Residue replacements in a minibinder against an archaeal peptidyl-tRNA hydrolase

The target is an archaeal peptidyl-tRNA hydrolase, an enzyme that releases peptides from tRNA. Its site comprises a helix bearing leucines and basic residues, a neighboring strand and a loop.

Target sequence: MSELKQVILVNMELGMSRGKIAAQVAHAAVEASLLSINRKEFSEWRKRGMKKIVLKCPDLKILLETHREAKREKLITYLVTDAGRTEIPSGSKTALAIGPDTPIKIDKVTKDFKFL

Starting binder, 76 residues: GIEGMTEDQYVRELHMLDARAQSSDPRERREGYRRAREVFRAFARHLEENGAEPGYIAEQKRDFEMYIEALEAEDQ

Predicted complex (target, then binder):
Amino acid sequence: MSELKQVILVNMELGMSRGKIAAQVAHAAVEASLLSINRKEFSEWRKRGMKKIVLKCPDLKILLETHREAKREKLITYLVTDAGRTEIPSGSKTALAIGPDTPIKIDKVTKDFKFL
Amino acid sequence: GIEGMTEDQYVRELHMLDARAQSSDPRERREGYRRAREVFRAFARHLEENGAEPGYIAEQKRDFEMYIEALEAEDQ
């Protein structure tokens, strides 16, 4: 039985502080989970400890390409738009959540990124 | 009108674009793209009028165009 996971990519191009990254990752995780609420993968993931993996994404182009690829693979995904109240421009795309889902499906889209 | 476009209003309009881009109706999706471009023009004007650096505005335009073109590419 594969261990289900949610993966969150952080847009490193933005140069966000650690605290800002944490907030954006949390936002991404909540929204992707809400989109998943009625799926069997969400229920199973929640029962098994809600494993999350946070990865570095080098820039907006790769973030958007990964988002498109996740949609093509029929994965739940959420792209965070920042309100712009702090250190980065309003409307910045800061993080991308994918899943929760099986490693077989998620790794197709996320295997080439380094851990944060 | 889009007079008085603030950063908060721009972010709200980007969320509306995101929702409209998910519509099963292609007319709704295309209207979303059209509206978002209109909104971005107003936002860029707002930034200029409030003294934003040209490089900052150019960067915002680059990112906006990259995002909307990615959404439009999905409509093939």

The binder's helix 1 initially lies along the target's strand and loop, while its helix 3 meets the target helix. All structures and binding outcomes here are computed, not measured. Each mutant is compared with the working design, the best so far, and replacements use binder numbering.

(1) In p.Asp18Ser+p.Tyr67Met+p.Ala73Glu, the original aspartate forms a salt bridge with target Lys93, the tyrosine rests against target Leu64, Leu79 and Lys93, and the alanine grazes target Arg68. The mutant comes out far behind in the prediction. It cannot be placed reliably on the target. Serine cannot supply the salt bridge, a plausible cost, although the three effects are not separated.

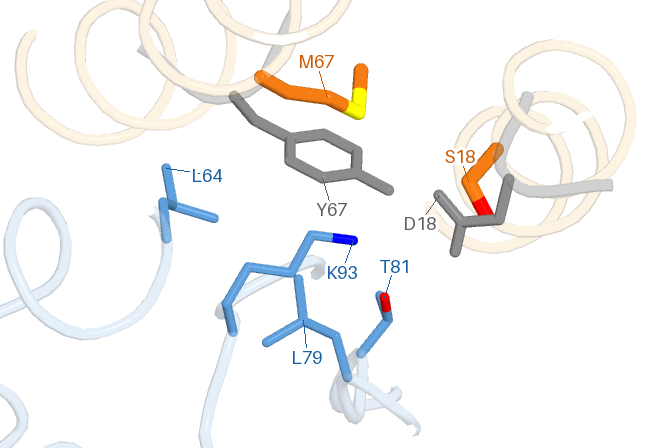
Positions of p.Tyr67Met and p.Asp18Ser, overlaid on the starting pose near target Leu64, Leu79, Thr81 and Lys93, with old side chains gray, new ones orange and target residues blue. Each close-up shows one of several predicted models, with close polar atoms joined by dashes; a bond that most other predictions lack is treated as absent in the text.

(2) The pair p.His15Tyr+p.Arg62Lys replaces a histidine in faint contact with target Tyr78 and Thr81 and an arginine paired with target Glu13. Predicted affinity is much lower, and no dependable pose emerges. Lysine keeps the charge but may pair less well, or tyrosine may crowd the strand.

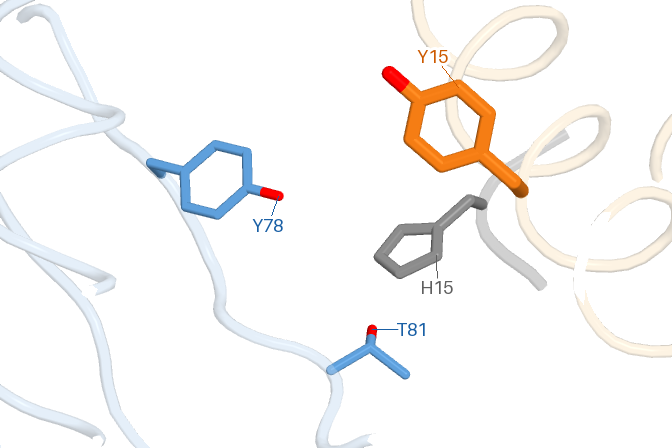
The p.His15Tyr replacement beside target Tyr78 and Thr81.

(3) Before p.Val11Gly+p.His15Pro+p.Ala73Glu, the valine lies against target Ala83 and Ser90, while the histidine and alanine make only the marginal contacts already described. This mutant is a better predicted binder and becomes the working design. The pose shifts: binder Gly11 skims target Ser90 and Gly91, binder Pro15 meets target Ala83, and binder Glu73 pairs with target Arg68. Binder Asp18 gains a hydrogen bond to target Thr81 and binder Gln22 reaches target Tyr78, while contacts with target Arg85 and Pro89 are lost. Smaller side chains may let helix 1 settle closer to the strand. Glu73 also occurs in mutant 1, so it does not ensure a gain.

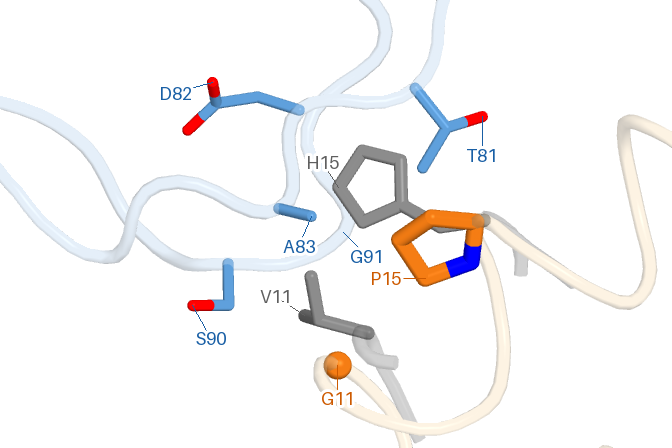
The p.Val11Gly and p.His15Pro replacements near target Thr81, Ala83, Ser90 and Gly91, with the old binder overlaid on the new pose.

(4) In p.Pro15His+p.Ala70Lys+p.Leu71Glu, the outgoing proline touches target Ala83, the alanine target Arg68, and the leucine target His67 and Lys71. The combination ranks far lower, with no credible placement. Histidine may fit the shifted pose poorly, and lysine brings positive charge to an already basic surface.

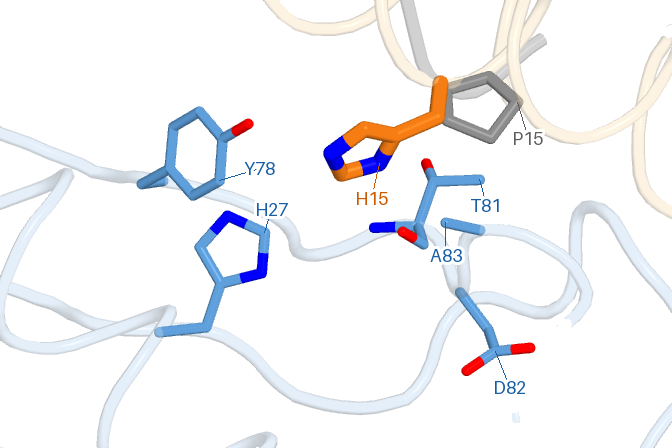
The p.Pro15His replacement near target Tyr78, Thr81 and Ala83.

(5) The mutant p.Arg12Glu+p.Ser24Trp+p.Ala70Trp alters an arginine with no lasting target contact, a serine that brushes target Leu35, and the alanine against target Arg68. It is a poorer predicted binder. Binder Glu12 only grazes target Arg85, binder Trp24 covers target Leu35, and binder Trp70 lies on target Leu64 and Glu65. Other contacts, including those with target His67 and Gly91, disappear, suggesting that the added bulk disturbs the fit.

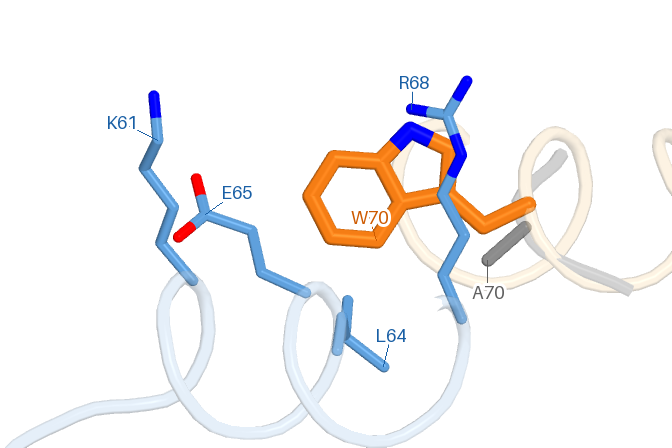
The p.Ala70Trp replacement near target Lys61, Leu64, Glu65 and Arg68.

(6) In p.Ala70Gly+p.Glu73Gln+p.Glu74Tyr, the original alanine touches target Arg68, and the glutamates form salt bridges with target Arg68 and Lys71, respectively. The set is predicted to be harmful. Binder Gly70 retains little contact, binder Gln73 has none that persists, and binder Tyr74 leans on target Lys71 and Arg72. The ring probably does not compensate for the lost charge pairing.

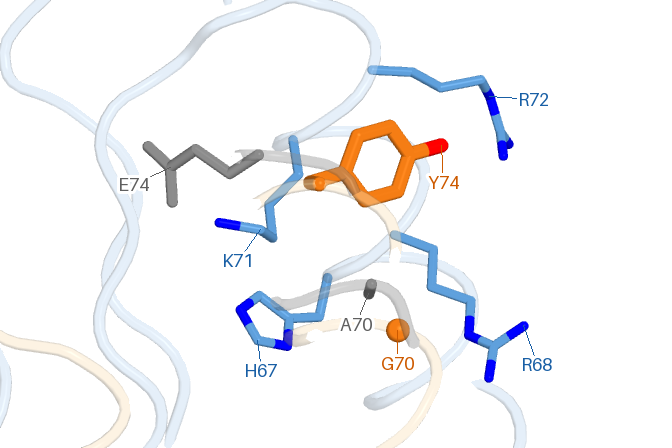
The p.Glu74Tyr and p.Ala70Gly replacements facing target His67, Arg68, Lys71 and Arg72.

(7) Three contacting residues change in p.Leu14Glu+p.Gln22Phe+p.Glu73Tyr. The leucine sits against target Thr81 and Gly91, the glutamine lies along target Tyr78 and Leu79 and hydrogen-bonds to the latter's backbone, and the glutamate pairs with target Arg68. Predicted affinity is far lower, and the binder's position is unresolved. Phenylalanine cannot make that hydrogen bond, tyrosine lacks the charge, and the new glutamate may be partly buried; any could contribute.

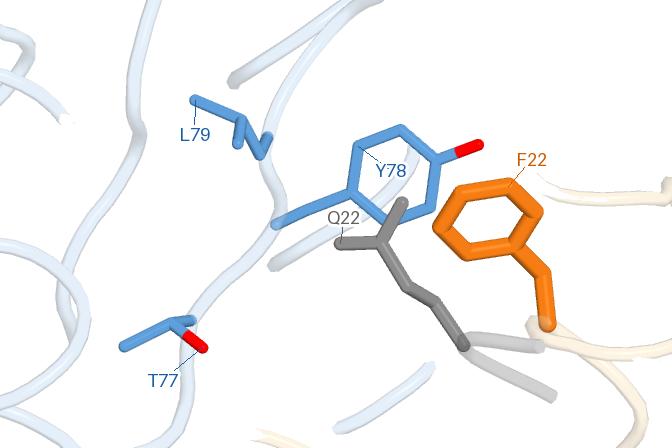
The p.Gln22Phe replacement beside target Thr77, Tyr78 and Leu79.

(8) With p.Tyr67Met+p.Ala70Val, the residues replaced are a tyrosine now touching target Leu79 and Lys93 and the alanine against target Arg68. The mutant comes out ahead in the prediction and is carried forward. Binder Met67 contacts target Leu64 and Lys93, and binder Val70 spans target His67 and Arg68, although some contacts elsewhere lapse, including those with target Ala83 and Gly91. Moderately sized nonpolar side chains seem to suit this face of the target helix. Met67 is also present in mutant 1, so its value may depend on context.

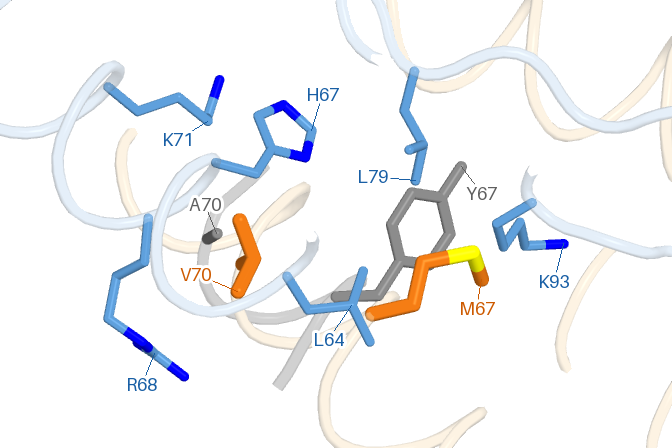
The p.Tyr67Met and p.Ala70Val replacements near target Leu64, His67, Arg68 and Lys93.

(9) In p.Leu14Glu+p.Gln22Asn+p.Met66Leu, the old leucine contacts target Thr81, the glutamine bonds to the backbone of target Leu79, and the methionine rests on target Leu64 and Glu65. This is a much poorer predicted binder, lacking a well-defined pose. Asparagine keeps the amide but may be too short to reach the strand. Glu14, shared with mutant 7, is an equally possible cause.

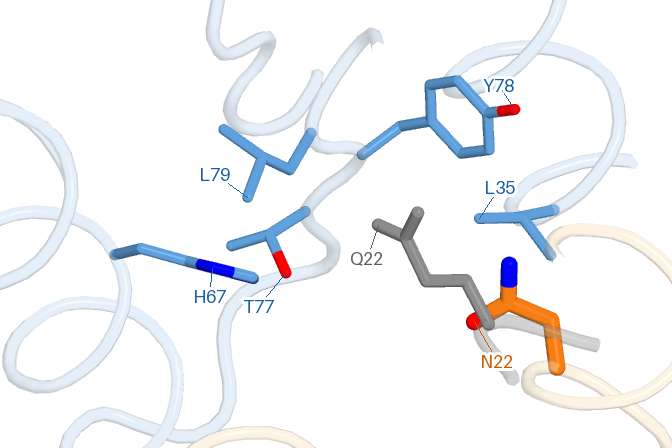
The p.Gln22Asn replacement near target Thr77, Tyr78 and Leu79.

(10) The pair p.Glu7Leu+p.Ser24Val replaces a glutamate that lies against target Ser90 and hydrogen-bonds with it, and the serine at the edge of target Leu35. It ranks far lower, and the modeled complex is unreliable. Leucine has no polar side-chain atoms, which likely weakens the hold on the target loop.

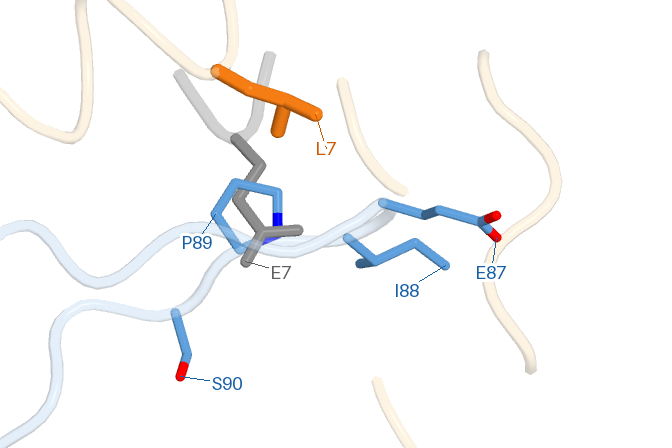
The p.Glu7Leu replacement beside target Glu87, Pro89 and Ser90.

(11) Before p.Pro15Asn+p.Glu73Thr, the proline sits against target Thr81, and the glutamate now pairs with both target Arg68 and Arg72. The replacements are predicted to be very harmful. No convincing binding arrangement remains. Threonine cannot maintain the salt bridges, and asparagine may fit less snugly than the proline ring.

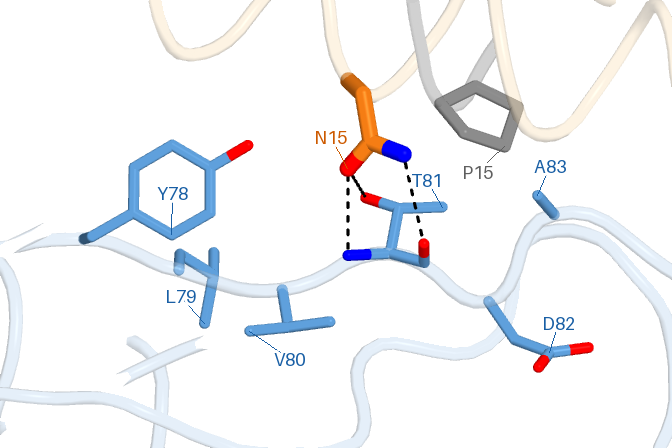
The p.Pro15Asn replacement near target Tyr78, Thr81 and Ala83.

(12) In p.Thr6Ser+p.Ala19Arg, the threonine has no persistent target contact and the alanine only just reaches target Tyr78. Predicted affinity is higher, and the mutant becomes the working design. Binder Arg19 extends along target Tyr78 and forms a salt bridge with target Glu31, while binder Ser6 stays out of contact. The arginine is the likelier contributor, its long chain suiting the ring and its charge the acid, though it is not tested alone.

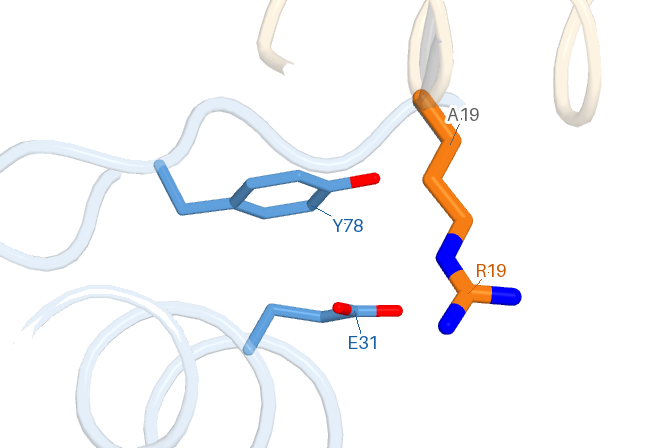
The p.Ala19Arg replacement with target Glu31 and Tyr78.

(13) The mutant p.Pro15Met+p.Glu73Asp changes the proline against target Thr81 and the glutamate bridging target Arg68 and Arg72. In the prediction it comes out far behind. Binder Met15 still touches target Thr81, but the shorter binder Asp73 reaches only target Arg68. Binder Glu7 and Tyr10 lose contacts with target Ser90, and binder Arg12 approaches the like-charged target Arg85. The larger methionine may push helix 1 out of position.

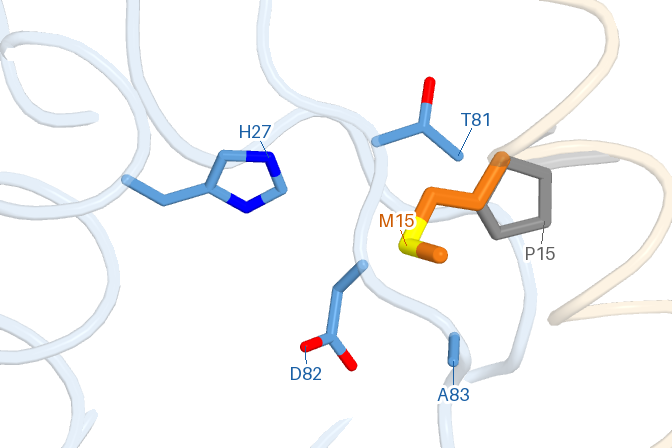
The p.Pro15Met replacement near target His27, Thr81 and Ala83.

(14) Both residues replaced in p.Arg35Glu+p.Ala44Val lie in the binder's helix 2, without steady contact with the target. The mutant ranks lower. Neither new side chain engages the target, and the only gain is a contact between binder Asp8 and target Arg85. The contacts do not explain this result.

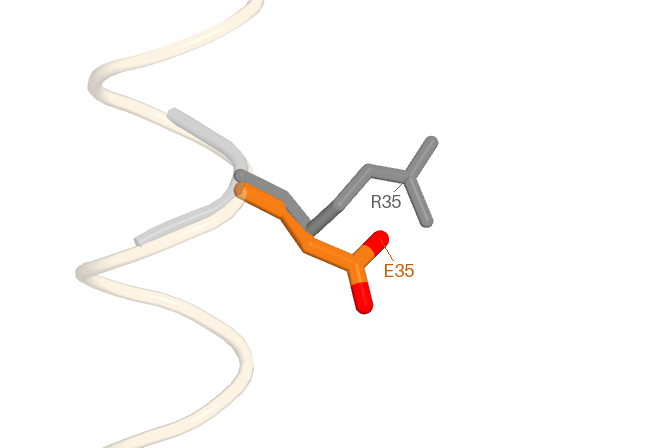
The p.Arg35Glu replacement, with no target residue close enough to show.

(15) In p.Gln22His+p.Gln76Ser, the first glutamine bonds to the backbone of target Leu79, whereas the second, at the binder's C terminus, makes no stable contact. Predicted affinity is much lower, with no trustworthy pose. Position 22 is the more probable cause: histidine can form hydrogen bonds, but its ring may not reproduce the reach and geometry of glutamine.

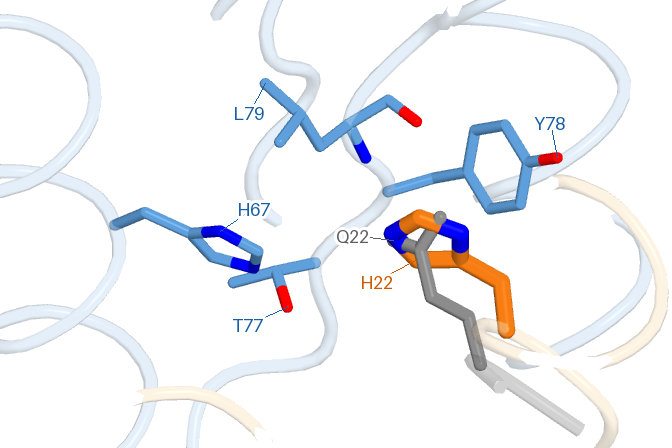
The p.Gln22His replacement near target Thr77, Tyr78 and Leu79.

(16) The set p.Gln22Trp+p.Met67Tyr+p.Val70Asn replaces the same strand-bound glutamine, the methionine against target Leu64 and Lys93, and the valine against target His67 and Arg68. The result is a far poorer predicted binder whose placement is uncertain. Earlier working designs accommodate tyrosine at 67, so suspicion falls more on the bulky tryptophan and the polar asparagine.

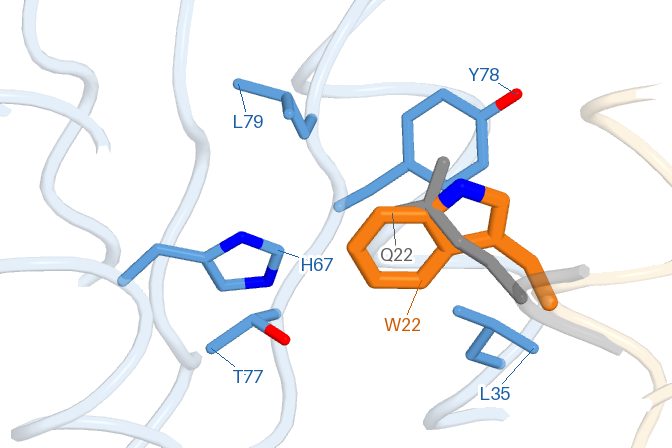
The p.Gln22Trp replacement near target Leu35, His67, Tyr78 and Leu79.

(17) In p.Asp63Trp+p.Glu69Arg, the original aspartate rests on target Leu60 and the glutamate lightly contacts target Arg68. The pair is predicted to be strongly harmful, and no reliable complex is obtained. Tryptophan may be too large despite its nonpolar neighbor, and the new arginine may be repelled by the basic target helix.

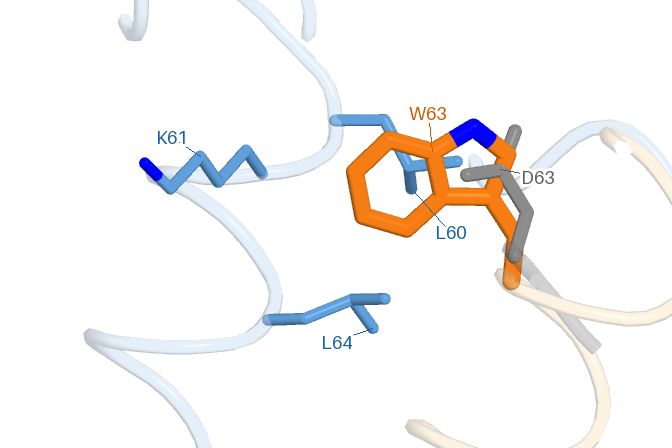
The p.Asp63Trp replacement beside target Leu60, Lys61 and Leu64.

(18) The pair p.Gly11Val+p.Arg19Leu replaces the glycine that skims target Ala83 and Ser90 and the arginine engaging target Glu31 and Tyr78. It ranks far lower. Binder Leu19 makes no salt bridge and hardly reaches either partner. Binder Val11 contacts target Ala83 and binder Met67 gains target Leu79, but binder Glu7 loses its hydrogen bonds to target Ser90. Valine, accommodated in the starting pose, may hold the loop away in the shifted one.

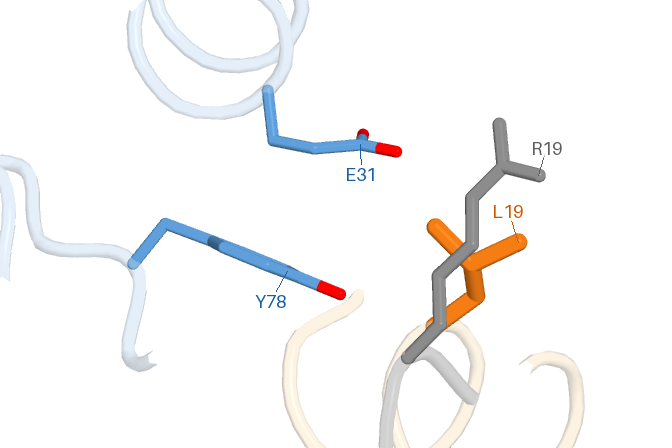
The p.Arg19Leu replacement with target Glu31 and Tyr78.

The best design overall is mutant 12, which carries p.Thr6Ser+p.Val11Gly+p.His15Pro+p.Ala19Arg+p.Tyr67Met+p.Ala70Val+p.Ala73Glu. Its predicted affinity is far higher than that of the starting binder, and its interface is modeled with confidence.

Final sequence: GIEGMSEDQYGRELPMLDRRAQSSDPRERREGYRRAREVFRAFARHLEENGAEPGYIAEQKRDFEMMIEVLEEEDQ

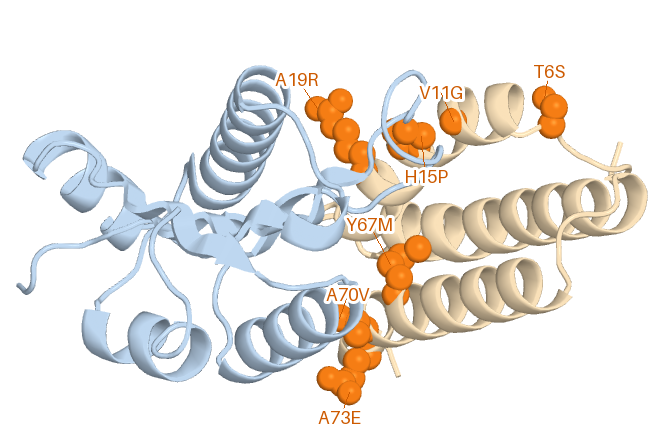
The final complex, with the target pale blue, the binder pale orange and side chains that differ from the start as orange spheres.

Because every mutant combines replacements, preferences at single positions remain inferences. Along the target's strand and loop, the predictions favor a close-fitting helix 1 with compact residues at binder positions 11 and 15, here glycine and proline, and a nonpolar Leu14 against target Thr81. Polar binder side chains anchor this helix: Glu7 to target Ser90, Asp18 to target Thr81 and Lys93, Arg19 to target Glu31 and Tyr78, and Gln22 to the backbone of target Leu79.

Against the target helix, the predictions favor medium-sized nonpolar residues at binder positions 66, 67 and 70, covering target Leu64, His67 and Arg68. They also favor glutamates at binder positions 73 and 74, which reach target Arg68, Arg72 and Lys71. They disfavor designs that replace binder Gln22, put a charge at 14, enlarge 11 or 15, place tryptophan at 63 or 70, shorten or neutralize Glu73, or add positive charge opposite the basic target helix.